Client: How can a binder grip an exposed strand edge, where backbone groups need hydrogen-bond partners and greasy side chains sit among lysines? My target is an amidase from Caudoviricetes, possibly just one domain.

Target sequence: MSFVNLKWKKRDATDYIYIVKRDLKGVDIETLRNKCIRKGGLDTGYHYVIRANGDVEPDRPDYAYAGWCFAHEERSVSVLIDTAGTGKVTMASKKALKKILSKYPKAEVKEVEMSEEEEI

Starting 67-residue minibinder: QILFFNGRSIRRLLSQLTPEELEELKAQFIEWAKEQGFTEEEIRKLFESGNTEFFAIFLREVIRSQQ

Predicted starting complex, target first:
Amino acid sequence: MSFVNLKWKKRDATDYIYIVKRDLKGVDIETLRNKCIRKGGLDTGYHYVIRANGDVEPDRPDYAYAGWCFAHEERSVSVLIDTAGTGKVTMASKKALKKILSKYPKAEVKEVEMSEEEEI
Amino acid sequence: QILFFNGRSIRRLLSQLTPEELEELKAQFIEWAKEQGFTEEEIRKLFESGNTEFFAIFLREVIRSQQ
């Protein structure tokens, strides 16, 4: 019996960078991923999670389709920024985000309001 | 055969499969589950309950092993 091969589909382009900001309430990326898995996903659906201290935690491979882009998954990078209860993006997180944006200088940045329940 | 994960959910992935492909994937999942120590009764209960968590774990292992 042959084993089924499963690969990430490479996206067609990087025209958009979607940014979601949310208080992650101190949960680690494995816990975020497991919540998505229970809802029928394979990962968080984000390429990058940026913590309030500026740490960047990759999840979905950079070249892959985005997870949370409202029908633009084939042309988007998706970023989740942890506000850590402050309601704001820290200076460290802004610096980390700027570094990601510099990889895609022509991409349109789209800030999206999205709850955890909407991430599926 | 090669399946491409192209979005957010397993449901979207499965919607792309023929019935034959789906049955082959299910058979491979069953073999994987037995290797994890699941009995045939436990596997049947997974299918009856609609619990997709272990199926997602299986698929994640597959995608990581191919990359």
């Amino acid at each position: 019996m042959s084993f089924v091969n499963l690969k990430w589909k490479k996206r067609d382009a990087t025209d958009y960078i979607y940014i979601v900001k949310r208080d992650l309430k101190g949960v680690d990326i494995e816990t975020l991923r497991n919540k998505c898995i229970r809802k029928g996903g394979l990962d968080t659906g984000y390429h990058y999670v940026i913590r309030a201290n500026g740490d960047v935690e990759p999840d979905r491979p950079d070249y892959a389709y985005a997870g949370w882009c409202f029908a633009h998954e084939e042309r988007s990078v998706s970023v989740l920024i942890d506000t850590a209860g402050t309601g704001k993006v820290t200076m460290a997180s802004k610096k980390a985000l700027k570094k990601i944006l510099s990889k895609y200088p022509k991409a349109e940045v789209k800030e999206v309001e999205m709850s955890e329940e909407e991430e599926i | 055969q090669i399946l491409f994960f192209n979005g957010r959910s397993i449901r979207r992935l499965l919607s792309q499969l023929t019935p034959e492909e789906l049955e082959e994937l299910k058979a491979q999942f069953i073999e994987w589950a037995k290797e994890q120590g699941f009995t045939e009764e436990e596997i049947r209960k997974l299918f009856e309950s609609g619990n997709t968590e272990f199926f997602a774990i299986f698929l994640r292992e597959v995608i990581r092993s191919q990359q």

Consultant: The binder pairs its first strand with target N5, K7 and K9, while its helices cover target V4, L6, W8 and L42. All structures and outcomes here are computed, without experimental checks. Each step is compared with the best design so far, the reference.

Client: Which way does F4Y shift affinity?

Consultant: Upward; affinity likely rises, and this becomes the reference. Either ring on the binder's strand lies against target K7 and K9, while binder R12 loses its salt bridge to target E73. The contacts don't explain the gain.

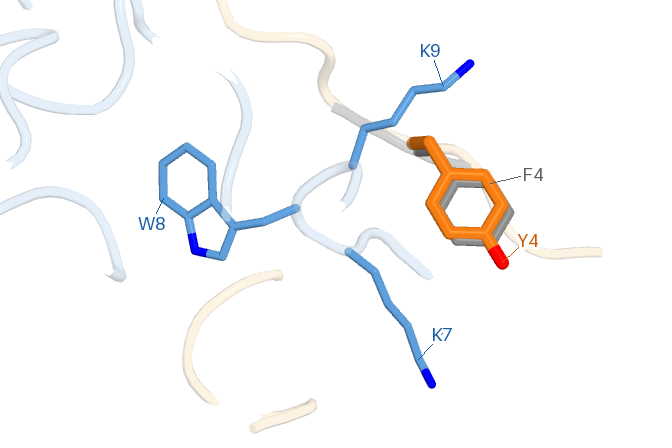
F4Y beside target K7, W8 and K9, with the old side chain gray, the new one orange and target residues blue. Each close-up shows one of several predicted models, with close polar atoms joined by dashes; the description keeps to bonds found in a majority of the models.

Client: True or false: E24Y would outperform the reference.

Consultant: False, it is predicted to underperform. In binder helix 2, glutamate only grazes target V4, whereas tyrosine rests against target M1 and V4. Why that extra contact fails to help is unclear.

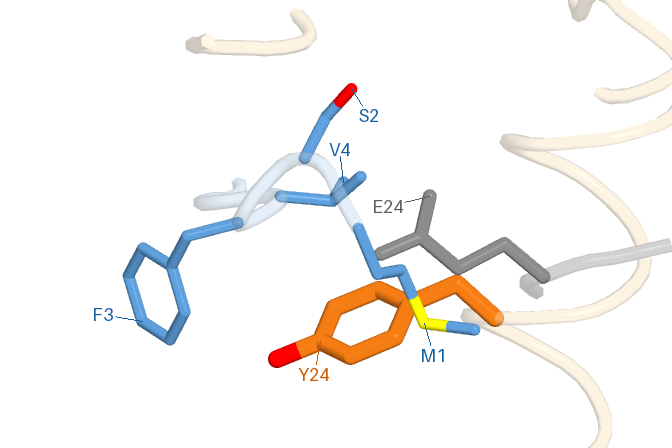
E24Y with target M1, S2, F3 and V4.

Client: Is the effect of I10P positive, negative or null?

Consultant: Strongly negative, by prediction, with no reliable bound arrangement. I10 in binder helix 1 touches target G40 and L42 and shares a backbone hydrogen bond with G40. Proline lacks an amide hydrogen and restricts the backbone, which may disrupt that bond.

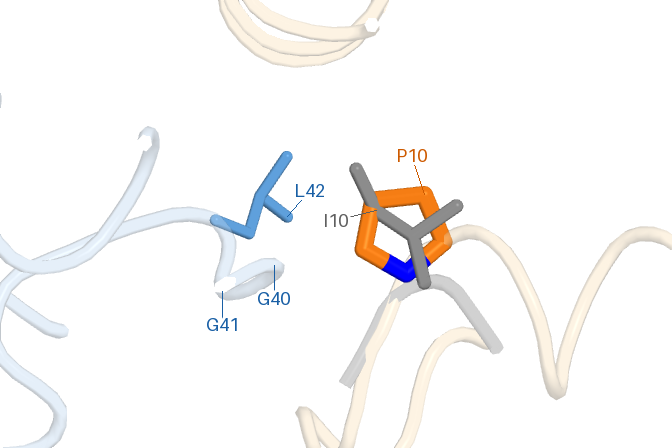
I10P with target G40, G41 and L42.

Client: In which direction does Q28Y move affinity?

Consultant: Downward; it likely drops. Q28 in binder helix 2 fits against target F3 and V4, while tyrosine merely brushes target S2. The rigid ring may not fit where glutamine does.

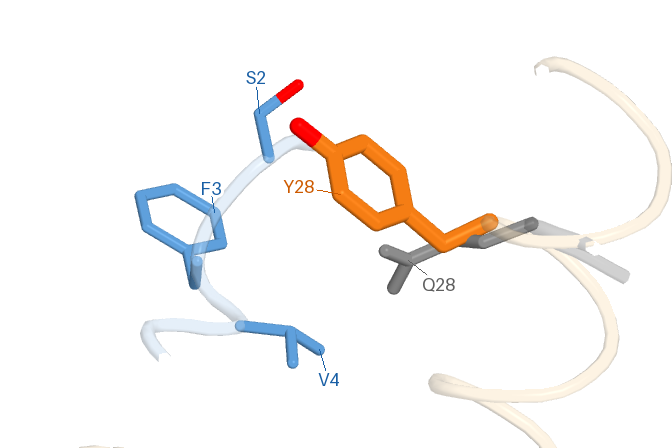
Q28Y with target S2, F3 and V4.

Client: True or false: N6G would bind better than the reference.

Consultant: True in the prediction, so it joins F4Y in the reference. Asparagine in the loop after the binder's strand leans on target K9 and Y65. Glycine hardly reaches them, but binder F5 gains contact with target L6. A more flexible turn may let the strand settle.

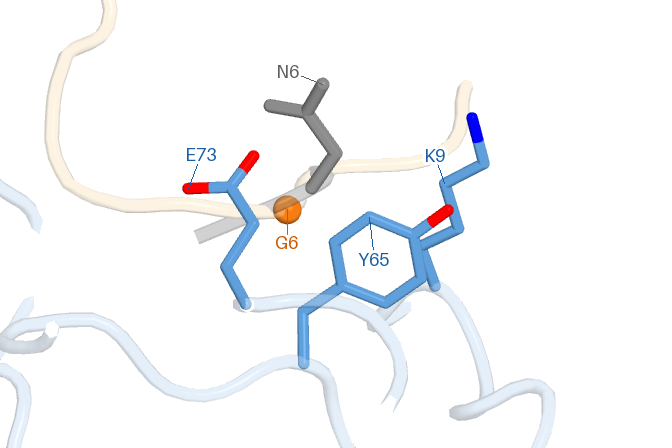
N6G with target K9, Y65 and E73.

Client: Is Q28R positive, negative or null for affinity?

Consultant: Null, as modelled, so the reference keeps glutamine. Arginine holds target F3 but loses V4, and binder E24 gains contact with that same F3. A flexible polar chain seems acceptable where tyrosine is not.

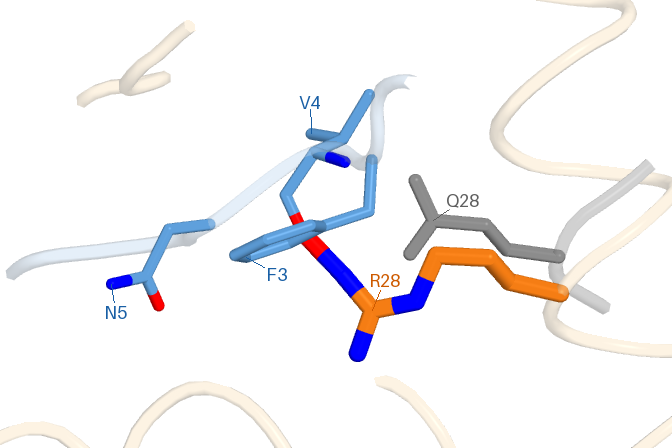
Q28R with target F3, V4 and N5.

Client: Which way do F5M and E53K together shift affinity?

Consultant: Downward; it likely drops sharply. Methionine keeps the strand's backbone bonds but loses the ring's packing against target L6, W8 and L42. In binder helix 4, lysine gives up glutamate's contact with target R38, whose charge could repel it. Either change could be responsible.

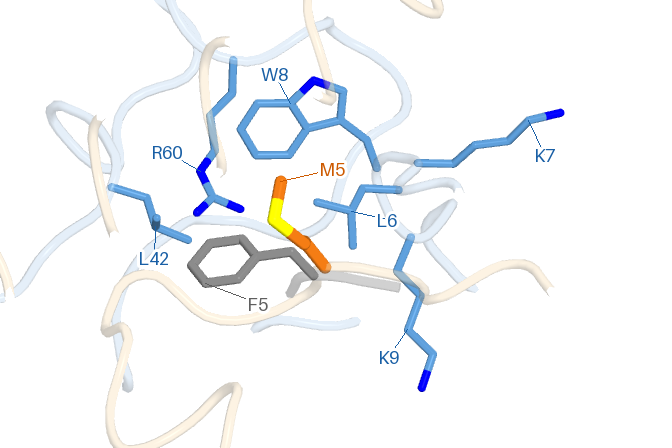
F5M with target L6, W8 and L42.

Client: True or false: I2N with R60L would outperform the reference.

Consultant: False, weaker binding is expected. Binder position 2 trades packing against target K7 for a hydrogen bond to target N5. Leucine in binder helix 4 removes a positive charge near target R33 and touches target L42, but sacrifices arginine's hydrogen bond to the L42 backbone. The two effects can't be separated.

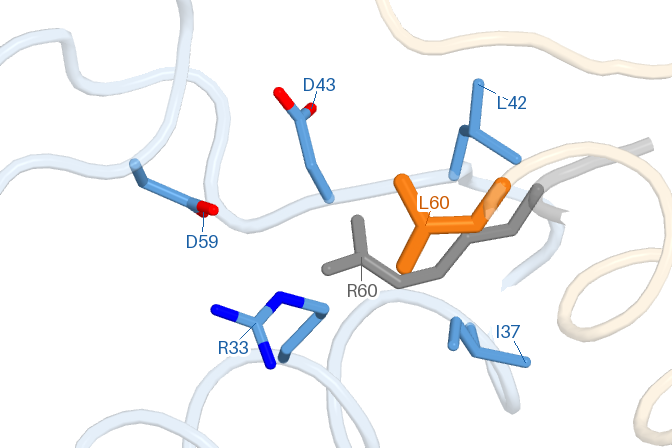
Binder R60L with target R33, I37 and L42.

Client: Is the effect of A56G positive, negative or null?

Consultant: Predicted null, so alanine stays. From binder helix 4 it only skims target I37, G41 and L42, and glycine still skims I37 and L42. The methyl group apparently contributes little.

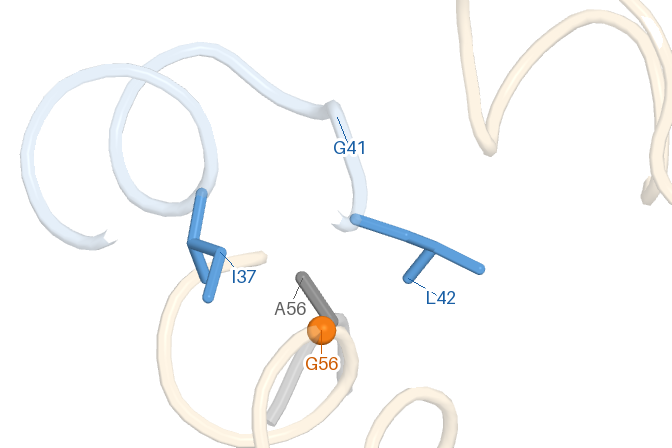
A56G with target I37, G41 and L42.

Client: Where does L13S send affinity?

Consultant: Downward; it likely falls a long way. Leucine in binder helix 1 just reaches target L6, while serine makes no lasting contact, and binder F5 loses target W8. So light a touch hardly explains the loss; leucine may also brace the binder's hydrophobic core.

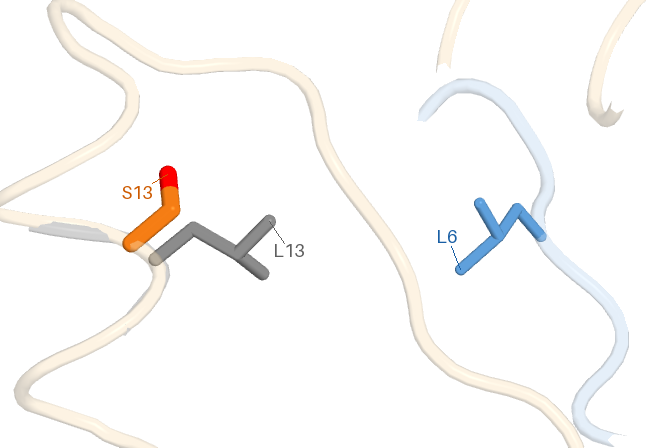
L13S with target L6.

Client: True or false: L3I would beat the reference.

Consultant: False, the two are predicted to tie, and leucine stays. Both side chains meet target V4, and the strand's backbone bonds to target N5 and K7 persist. Isoleucine gains target L6 as binder F5 loses it, perhaps an even trade.

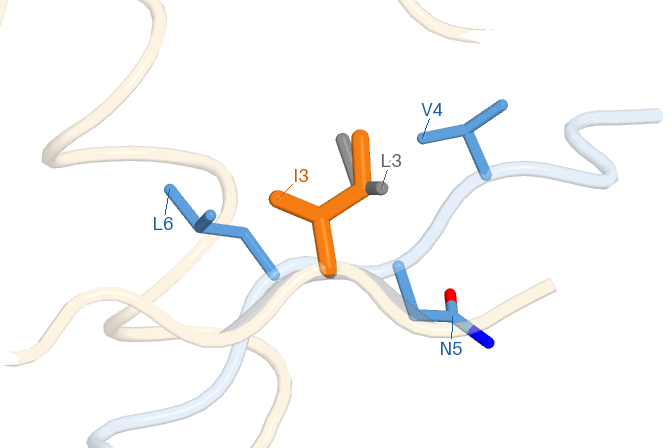
L3I with target V4, N5 and L6.

Client: Are F5Y and I57V together positive, negative or null?

Consultant: Negative, as computed. Tyrosine keeps target W8 and L42 and hydrogen-bonds to the L42 backbone, but loses target L6. Position 57 in binder helix 4 grazes target I37 either way. Burying a hydroxyl may cost more than its bond repays, though valine could also contribute.

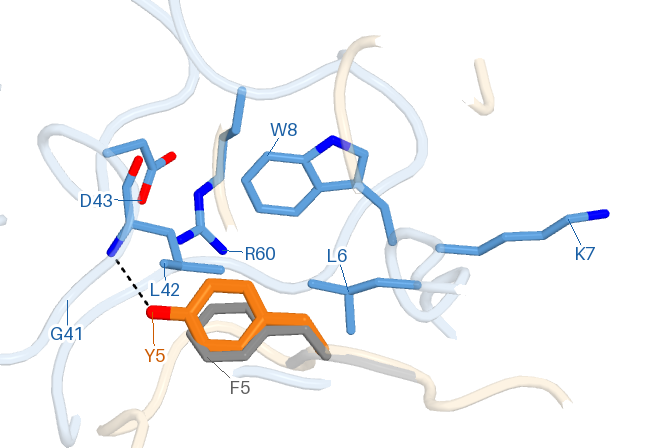
F5Y with target L6, W8 and L42.

Client: Which way do R8L and I63A move affinity?

Consultant: Downward; it likely plunges, and no dependable complex emerges. Binder loop residue R8 lightly touches target G40 to L42, G67 and W68, while I63 in binder helix 4 covers target L6, K7 and W8. Shrinking that cover is a plausible cause, but neither change is isolated.

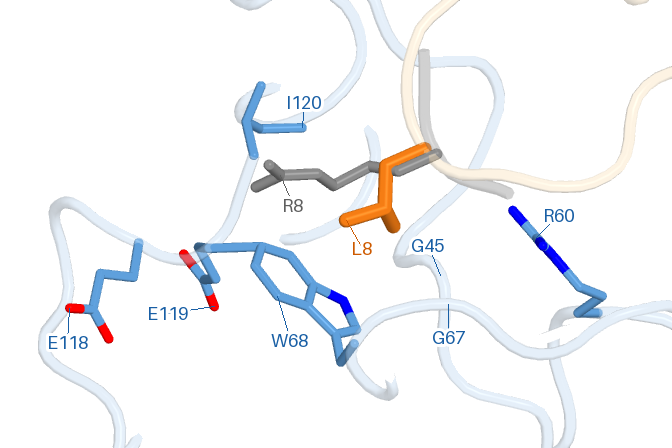
R8L with target G67, W68 and I120.

Client: True or false: F5E would outperform the reference.

Consultant: False, it is expected to bind far worse, and its placement becomes uncertain. Phenylalanine nestles among target L6, W8 and L42. A carboxylate there would probably shed water without finding a compensating partner.

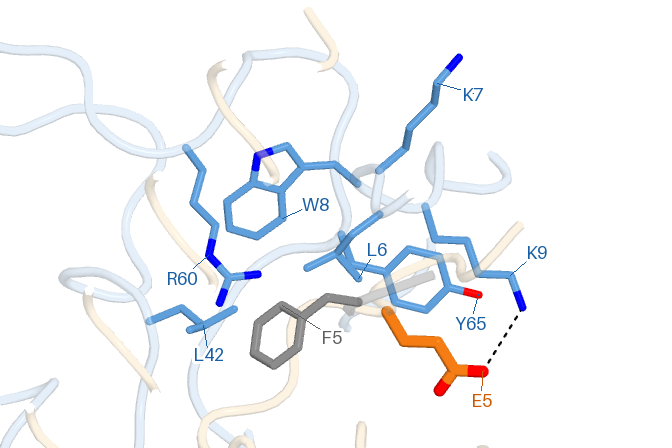
F5E with target L6, W8 and L42.

Client: Is G7K positive, negative or null?

Consultant: Strongly negative in the prediction. Lysine forms a salt bridge with target E73, but this binder loop position loses its backbone hydrogen bond to target R60. Binder G6 picks up such a bond without rescuing the design. The turn may need glycine's backbone freedom.

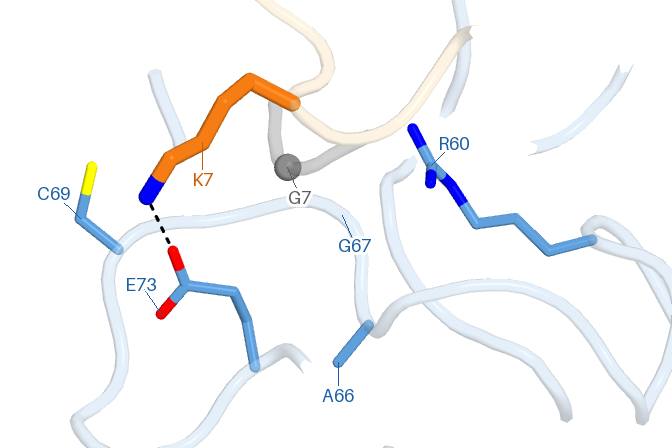
G7K with target R60 and E73.

Client: In which direction do G7A and Q67H shift affinity?

Consultant: Downward; it likely drops. Even alanine loses the bond to target R60, consistent with a need for glycine. However, histidine at the binder's end also loses a faint contact with target W8, so the cause is not isolated.

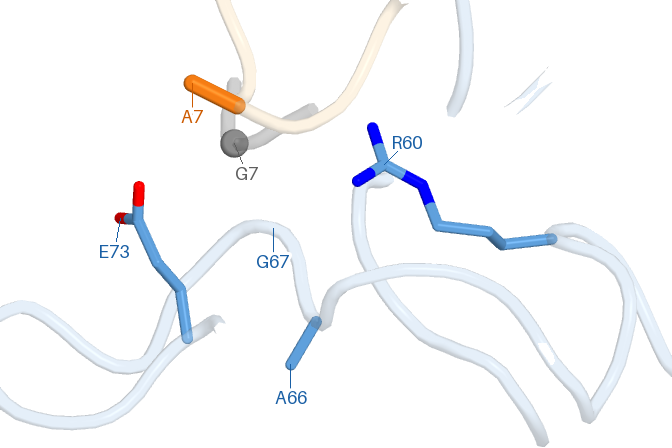
G7A with target R60, A66, G67 and E73.

Client: True or false: L13F with Q66N would outperform the reference.

Consultant: True, by a large predicted margin, and both are carried forward. Phenylalanine sits against target L6, which leucine scarcely reaches. Asparagine in binder helix 4 keeps contact with target N5 and adds a hydrogen bond to the L6 backbone. Elsewhere, binder R8 gains target I120, and binder I10 shifts its packing from target G40 and L42 to G41. Holding L6 by both side chain and backbone may explain the gain, but neither change earns sole credit.

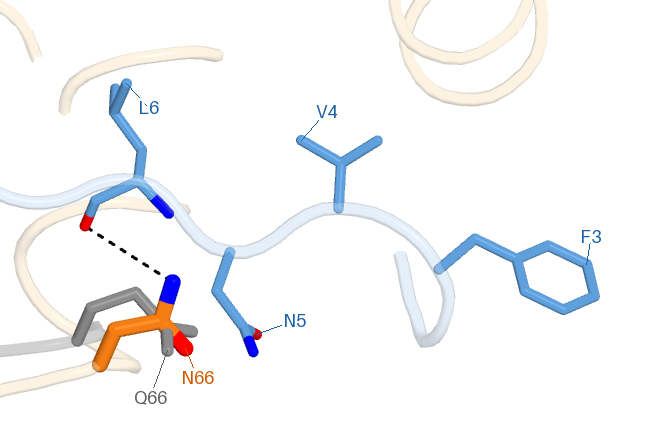
Q66N with target N5 and L6.

Client: Which design is best overall?

Consultant: The one carrying F4Y, N6G, L13F and Q66N. It is predicted to bind far better than the start, with a confidently modelled interface.

Final sequence: QILYFGGRSIRRFLSQLTPEELEELKAQFIEWAKEQGFTEEEIRKLFESGNTEFFAIFLREVIRSNQ

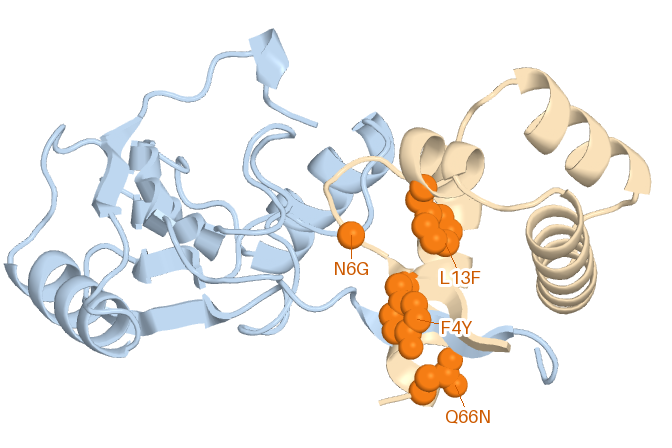
The whole final complex, with the target pale blue, the binder pale orange and side chains that differ from the start as orange spheres.

Client: So what does this target want from a binder?

Consultant: The predictions favor a paired strand backed by hydrophobic cover. Binder positions 1, 3 and 5 supply backbone bonds, with leucine or isoleucine at 3, tyrosine at 4 beside the target's lysines, and phenylalanine at 5 against target W8 and L42. They favor glycines at binder 6 and 7, and I10 bonded to target G40.

In the binder's helices, they favor a large hydrophobic residue at 13 and a flexible polar one at 28. Paired changes suggest, less firmly, phenylalanine at 13, asparagine at 66, and keeping binder E53, R60 and I63.

They disfavor a carboxylate at binder 5, lysine at 7, proline at 10, serine at 13 and tyrosine at 24 or 28. A new salt bridge or hydrogen bond is no guarantee of improvement when it displaces existing packing or backbone bonds.